The surface covered by this antibody Fv lay toward the C-terminal end of the target, an AraC family transcriptional regulator from Flavobacteriales (possibly just one domain of it). It comprised a helix rich in basic side chains, the loop that follows, and the next helical turn. All structures and binding outcomes here are predictions, with no experimental measurements behind them.

Target sequence: MHLTSKYLTTIIRKQTGKSILVWINEAVITQAKSLLKTTNLSVMEIADVLNFAESSLFCRFFKRYTSMTPSAYRGN

Starting Fv, numbered sequentially along each chain: VH: EVKLEESGGGLVQPGGSMKLSCATSGFNFDNFWMDWVRQSPEKGLEWVAEIMNKKDGSATYYAESVKGRFTISRDDSKRRVYLQMNTLRAEDTGIYYCTGQPDNIAYFAYWGQGTLVTVSA VL: DVVMTQTPLSLPVSLGNQASISCRSSQSLLTSDGSSSLHWYLQKPGQSPKLLIYKASNRASGVPDRFSGSGSGTDFTLKISRVEAEDLGVYFCSQWLGDTPTFGSGTKLEIK

Folding the sequences together gives this model.
Amino acid sequence: MHLTSKYLTTIIRKQTGKSILVWINEAVITQAKSLLKTTNLSVMEIADVLNFAESSLFCRFFKRYTSMTPSAYRGN
Amino acid sequence: EVKLEESGGGLVQPGGSMKLSCATSGFNFDNFWMDWVRQSPEKGLEWVAEIMNKKDGSATYYAESVKGRFTISRDDSKRRVYLQMNTLRAEDTGIYYCTGQPDNIAYFAYWGQGTLVTVSA
Amino acid sequence: DVVMTQTPLSLPVSLGNQASISCRSSQSLLTSDGSSSLHWYLQKPGQSPKLLIYKASNRASGVPDRFSGSGSGTDFTLKISRVEAEDLGVYFCSQWLGDTPTFGSGTKLEIK
């Protein structure tokens, strides 16, 4: 059987109730929150670790999903 | 007291240019992402542009309908936001509001009173 | 873009009565923490919009408790338990889960 993105999404949805894209975004947010609270990495370094092309894209993504900028979340 | 006051609107021919300004006071401008939202009878409320604060990278974002024609900027020392509008079209007619988001809120917390832009031959 | 549909477009009401305004989104507005990225604004006559409710059910500072928001995902409701004269105006729902925030067309609340 050749596994495709659509097929994997169906399996994950049945197992978790979420699409693969939603699951990935939740994982990225969870890791971003951990890096912000437990390390001294800069917002730019965290964006790079999480494979964002620019730190501003990470900032906008993070704020949309958490209602806070990364800096505000860290408590700086 | 929080204040946002837009200015610079008026009547302009299609293809013309105009620069809007927003004077702000009463909040920590350096911690705000700033936005422009416009309102017309035909389209209702439409988000136009956003500029992040310096701490978050000063990046700018635009609605597809204005991309390449409009430029948002800010002057942190004067606590002002600007919208340079070029190649204006009739569909750009509306009331333009200055608004903003503090760093812990992802919605439009404060709104100015608006400035009217009319693009008419 | 996410399309926001409000009903009714016009809502005549007697003072003291309840008002109910519906907002539906073309996509789910749930975020990863279970809240919804849905906000309500009130534009009183001659004024700019002002925040009323954020994240579907949270009243903004200074908003009376006769205003309540409910709903999740795609279907949302704003209720006013006892309409007062200062509540008159146009109510907008709005979303900001995607790159582009979008607004409903508005519901005009007016005296019957």

In the starting model, heavy-chain W33 lay against target C59, R60, K63 and T69, and heavy-chain E50 formed a salt bridge with target R60. CDR-H3 ran along the target from K63 to T69, while CDR-L3 reached R60 and R64. Each mutant was built on the best design so far, the template, and compared with it.

Heavy-chain N104T together with light-chain L97K strengthened predicted binding. The threonine in CDR-H3 packed against target M68, as the asparagine had. In CDR-L3, the leucine's backbone had hydrogen-bonded to target R64, whereas the lysine only grazed it. These contacts did not explain the gain, and the pair alone could not show which substitution was responsible. Both went into the template.

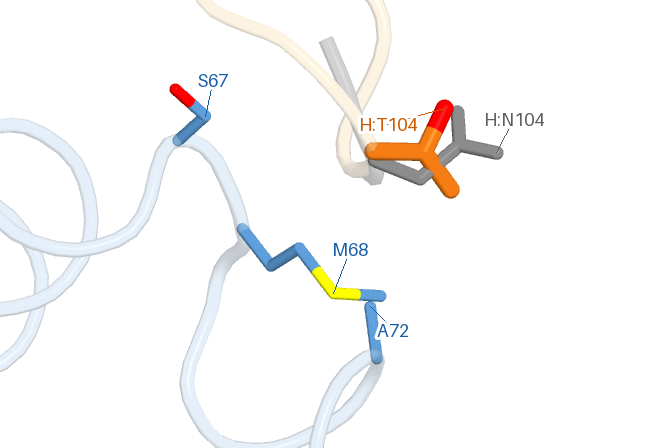
Heavy-chain N104T beside target S67, M68 and A72, with the old side chain in gray, the new one in orange and target residues in blue. Dashes in these pictures mark polar contacts in a single prediction; the text follows the consensus of the predictions, so the two can differ.

Against this template, the heavy-chain reversion T104N lowered predicted affinity. The threonine had rested on target M68, and with asparagine back the complex could not be modelled reliably. Since light-chain K97 was still present, this isolated a benefit of threonine, which was kept. Its methyl group may suit a methionine neighbor better than an amide does, or its branching may steady the loop.

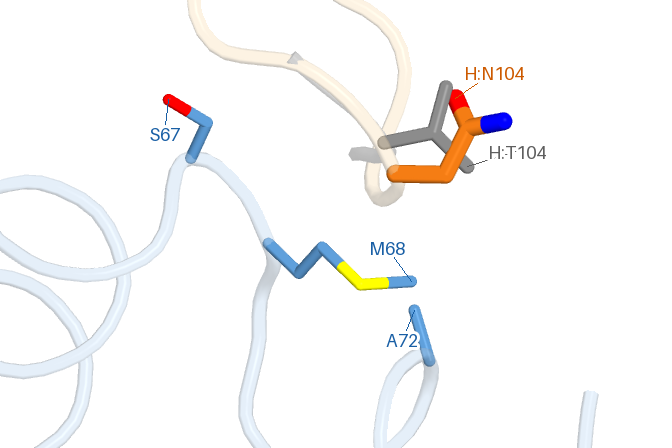
Heavy-chain T104N with target S67, M68 and A72.

The next mutant carried heavy-chain I105Y, and its computed binding was weaker than the template's. The isoleucine had made a main-chain hydrogen bond with the backbone of target S67, and the tyrosine gave no dependable pose. Perhaps CDR-H3, as it then sat, could not accommodate the ring. The substitution was set aside.

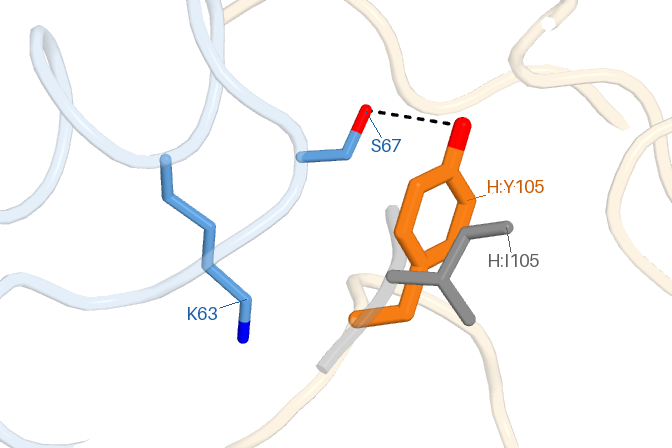
Heavy-chain I105Y with target K63 and S67.

With light-chain D99T in place, predicted binding fell. Both residues hydrogen-bonded to target R60 through their backbone, and the template's model showed no salt bridge at this position, so no lost contact accounted for the drop. A negative charge near target R60 and R64 plausibly helped even without direct pairing. The aspartate stayed.

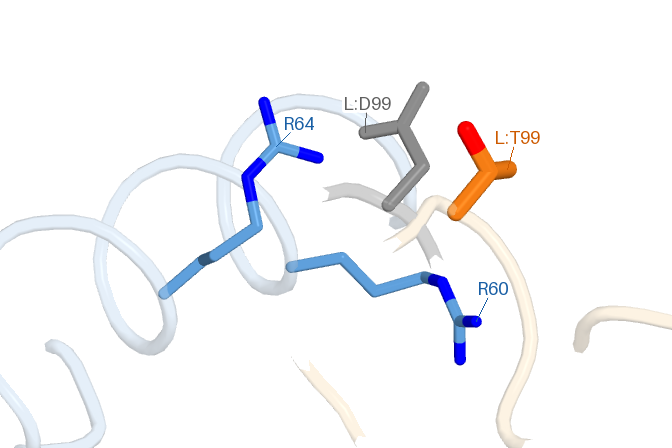
Light-chain D99T with target R60 and R64.

Heavy-chain W33F greatly weakened predicted binding. The CDR-H1 tryptophan had spanned target C59, R60, K63 and T69, touching both helix and loop, and the phenylalanine mutant could not be placed with confidence. An indole offers a broad face to the aliphatic stems of arginine and lysine, and a single ring was probably too small to replace it.

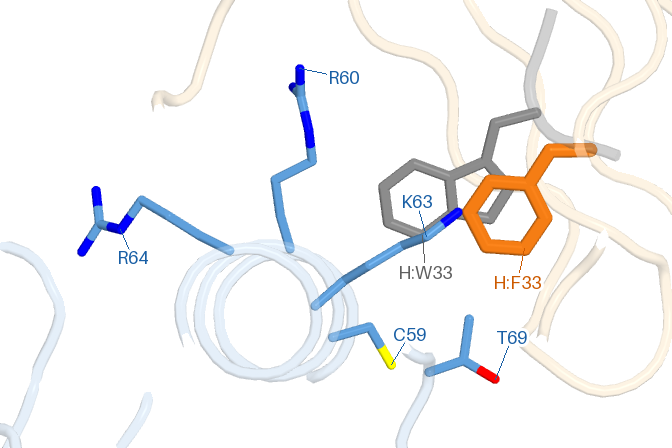
Heavy-chain W33F among target C59, R60, K63, R64 and T69.

Relative to the template, heavy-chain D56N sharply lowered computed affinity. This CDR-H2 aspartate had packed against target T69, and the asparagine left the pose uncertain. The two are almost the same size, so the loss pointed to the carboxylate itself, either its charge near a basic surface or its ability to accept hydrogen bonds at both oxygens. The template was unchanged.

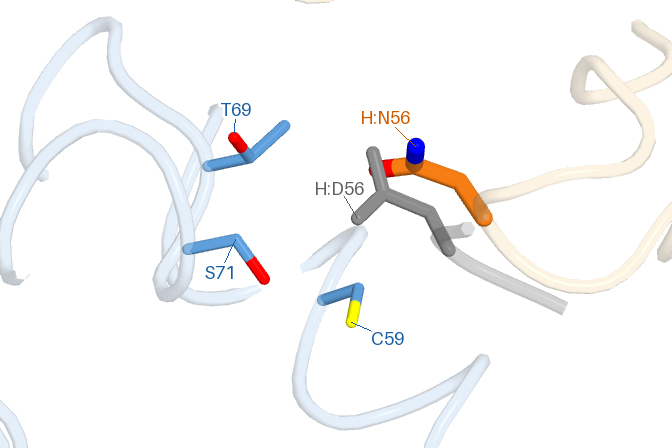
Heavy-chain D56N with target C59, T69 and S71.

For the heavy-chain P102F mutant, predicted binding was on par with the template's. The backbone hydrogen bond from this CDR-H3 position to target K63 survived, which probably explains why so different a side chain was tolerated. Elsewhere, light-chain W96 came to rest on target R60, while heavy-chain K55 left target S71. With no clear gain, the proline was retained.

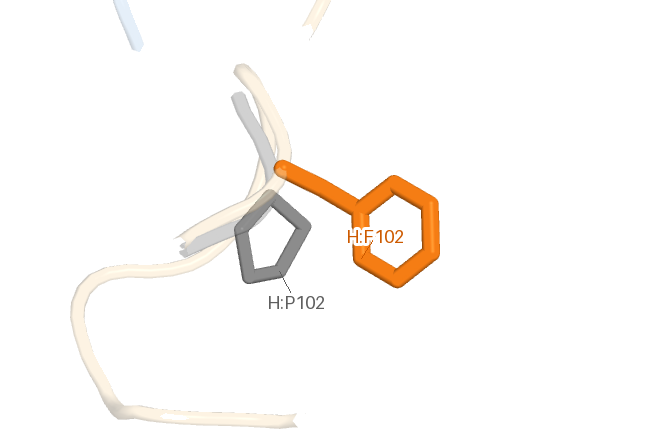
Heavy-chain P102F, with no target residue close enough to be drawn.

With light-chain G98Q and D99W in place, modelled binding declined. The glycine had just brushed target R64 and the aspartate's backbone had bonded to target R60; the mutant had no trustworthy pose. Losing the acid would fit the D99T result, but added bulk or lost glycine flexibility could also have disturbed CDR-L3. Neither substitution was kept.

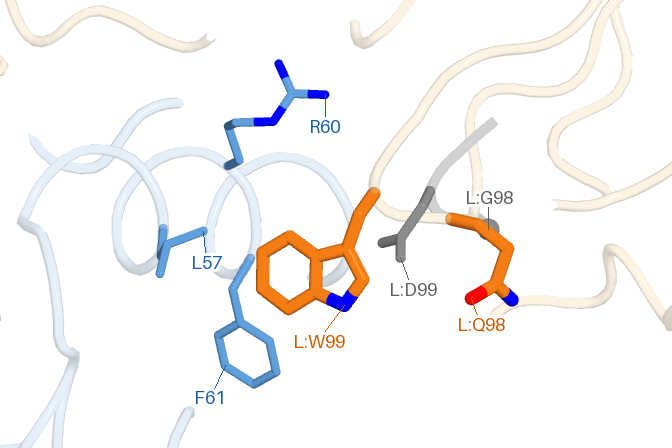
Light-chain G98Q and D99W near target L57, R60 and F61.

Light-chain T31D combined with K97L weakened predicted binding. In CDR-L1, the threonine had skimmed target R64 and Y65, and the aspartate was equally peripheral, near Y65 and S67. The restored leucine packed on target Y65, where the lysine had only grazed R64, while heavy-chain K55 lost touch with target S71. The new packing was evidently not enough, though neither substitution could be blamed alone. Both were dropped.

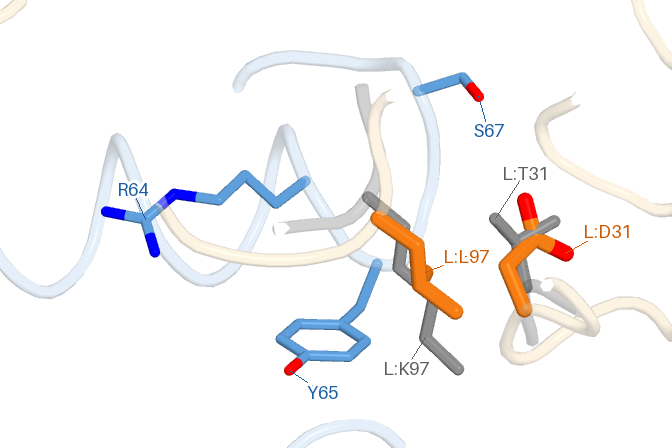
Light-chain T31D and K97L with target R64, Y65 and S67.

Measured against the template's prediction, heavy-chain W33T lowered affinity severely. No credible pose remained once the ring covering target C59, R60, K63 and T69 gave way to a short polar side chain. Together with the phenylalanine result, this suggested that the site needed the tryptophan's full surface.

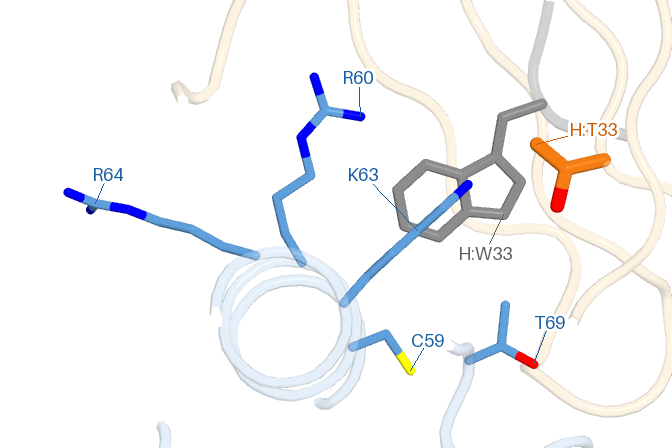
Heavy-chain W33T among target C59, R60, K63, R64 and T69.

Heavy-chain D56Q was then paired with light-chain G98L, and predicted binding was far weaker than the template's. The aspartate had touched target T69 and the glycine had lain at the edge of target R64, but the mutant's contacts could not be read reliably. Again an amide had replaced the CDR-H2 acid, although the leucine may have contributed. The pair was discarded.

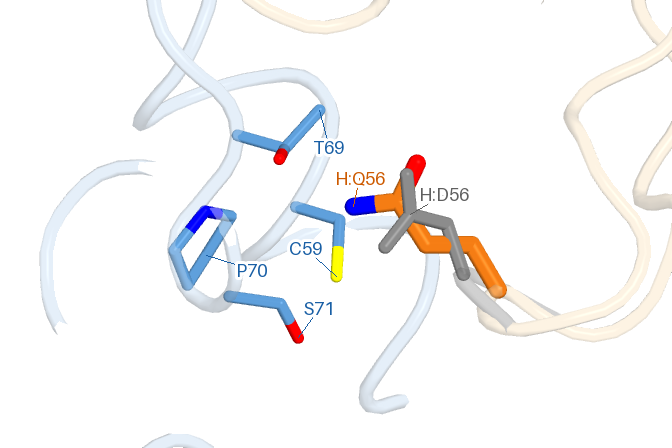
Heavy-chain D56Q, laid onto the template's pose, with target C59, T69, P70 and S71.

With heavy-chain D103P in place, predicted binding rose. The proline preserved the aspartate's main-chain hydrogen bond and packing with target T69, while giving up target A72. Proline restricts backbone rotation, so it may have held CDR-H3 in a favorable shape.

The interface also shifted around it. Heavy-chain M52 reached target C59, heavy-chain N53 hydrogen-bonded to target S71, and heavy-chain K55 met target N76. Heavy-chain D56 moved from target T69 to P70 and S71, bonding to the serine's side chain and backbone. Hydrogen bonds were lost between heavy-chain I105 and target S67, and between light-chain S32 and target K33. This mutant became the template.

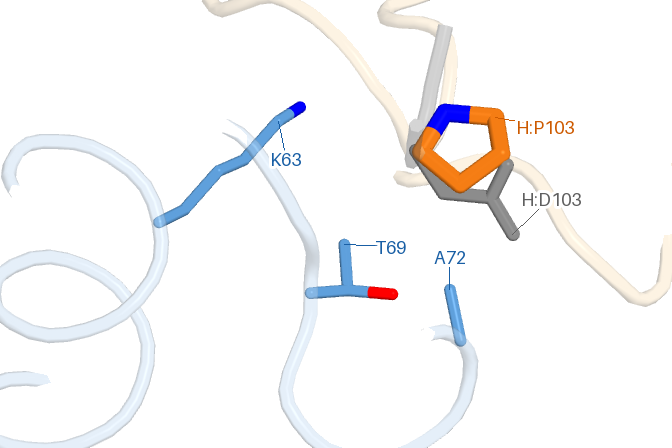
Heavy-chain D103P with target K63, T69 and A72.

Heavy-chain D56N plus T104D drastically weakened computed binding. The aspartate at 56 had now been hydrogen-bonded to target S71, whereas the threonine had only lightly touched target K63, S67 and M68. No reliable pose emerged. D56N had been very damaging alone on the earlier template, so the separate effect of T104D remained unknown. Neither was adopted.

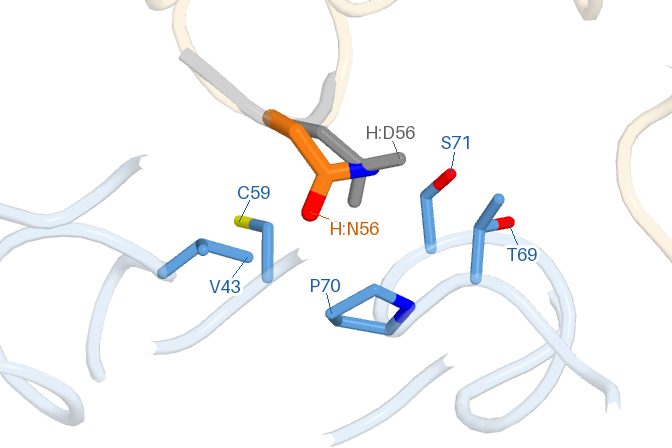
Heavy-chain D56N, laid onto the template's pose, with target V43, C59, T69, P70 and S71.

Light-chain D99E kept predicted affinity at about the template's level. In this template the aspartate formed a salt bridge with target R64. The glutamate lost it but kept the backbone bond to target R60, and heavy-chain K55 slipped off target N76. Taken with D99T, this suggested that negative charge mattered more than one particular ion pair. The aspartate remained.

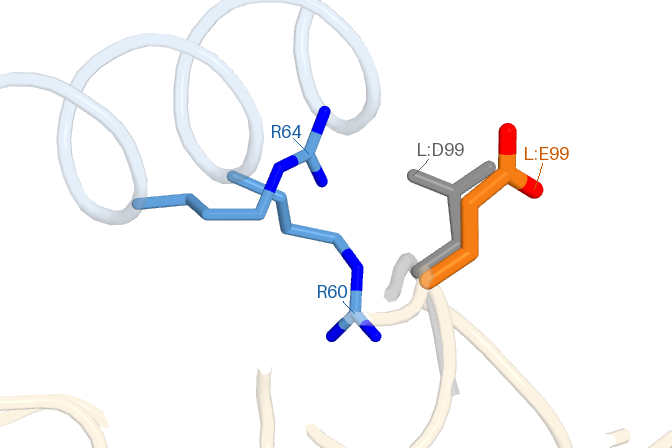
Light-chain D99E with target R60 and R64.

Heavy-chain I105Y was then assessed beside P103, and its predicted binding was stronger than the template's. The isoleucine had bonded to target K63 through its backbone. The tyrosine kept that bond, recovered the main-chain bond to target S67, and packed against that serine too. This substitution had been unfavorable on a template differing only at heavy-chain 103, so the proline presumably positioned the loop to accept the ring. The tyrosine was carried forward.

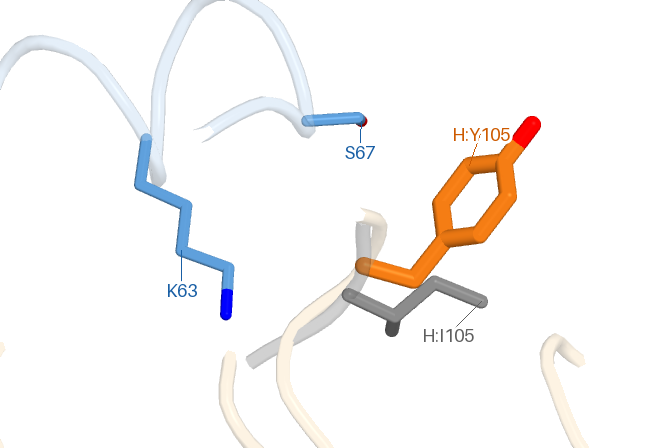
Heavy-chain I105Y with target K63 and S67.

With heavy-chain P103E and T104D in place, predicted binding fell steeply. The proline had been bonded backbone to backbone with target T69, the threonine had lain loosely by target K63, S67 and M68, and the mutant yielded no convincing pose. Losing the proline's rigidity or placing two acids side by side could have been responsible, and their effects could not be separated. The template stood.

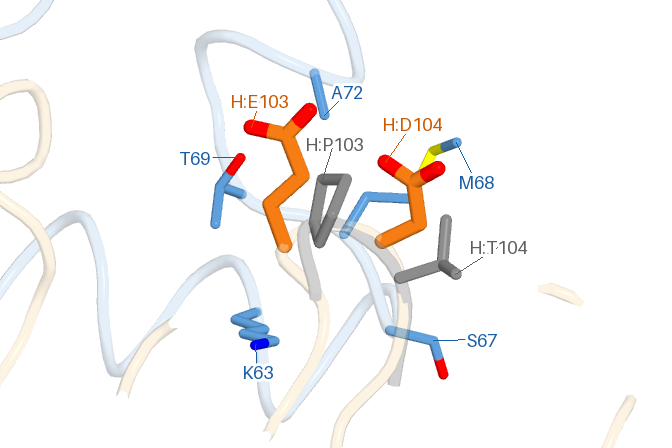
Heavy-chain P103E and T104D with target K63, S67, M68, T69 and A72.

The best design overall therefore carried heavy-chain D103P, N104T and I105Y with light-chain L97K. Its interface was modelled with confidence, and its predicted binding was far stronger than that of the starting Fv.

Final design: VH: EVKLEESGGGLVQPGGSMKLSCATSGFNFDNFWMDWVRQSPEKGLEWVAEIMNKKDGSATYYAESVKGRFTISRDDSKRRVYLQMNTLRAEDTGIYYCTGQPPTYAYFAYWGQGTLVTVSA VL: DVVMTQTPLSLPVSLGNQASISCRSSQSLLTSDGSSSLHWYLQKPGQSPKLLIYKASNRASGVPDRFSGSGSGTDFTLKISRVEAEDLGVYFCSQWKGDTPTFGSGTKLEIK

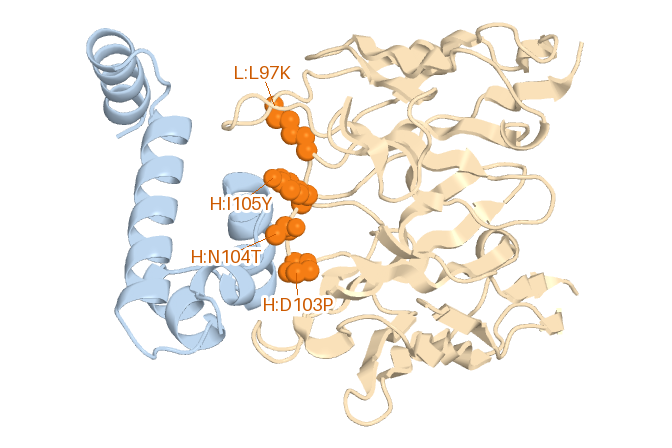
The whole final complex, with the target in pale blue, the Fv in pale orange and side chains that differ from the start as orange spheres.

For this target, the predictions favored a tryptophan at heavy-chain 33 covering target C59, R60, K63 and T69, an aspartate at heavy-chain 56 beside target S71, and an acid of either length at light-chain 99 near target R60 and R64. The salt bridge from heavy-chain E50 to target R60 was present in both the starting and final models, but was never tested by substitution.

CDR-H3 held target K63, S67 and T69 largely through its backbone, and there the predictions seemed to reward loop shape: proline at heavy-chain 103, threonine over asparagine at 104, and tyrosine at 105 only once that proline was present. Position 102 tolerated a phenylalanine. They argued against shrinking the tryptophan, neutralizing heavy-chain D56 or light-chain D99, and assuming that extra acids would help simply because the target surface is basic.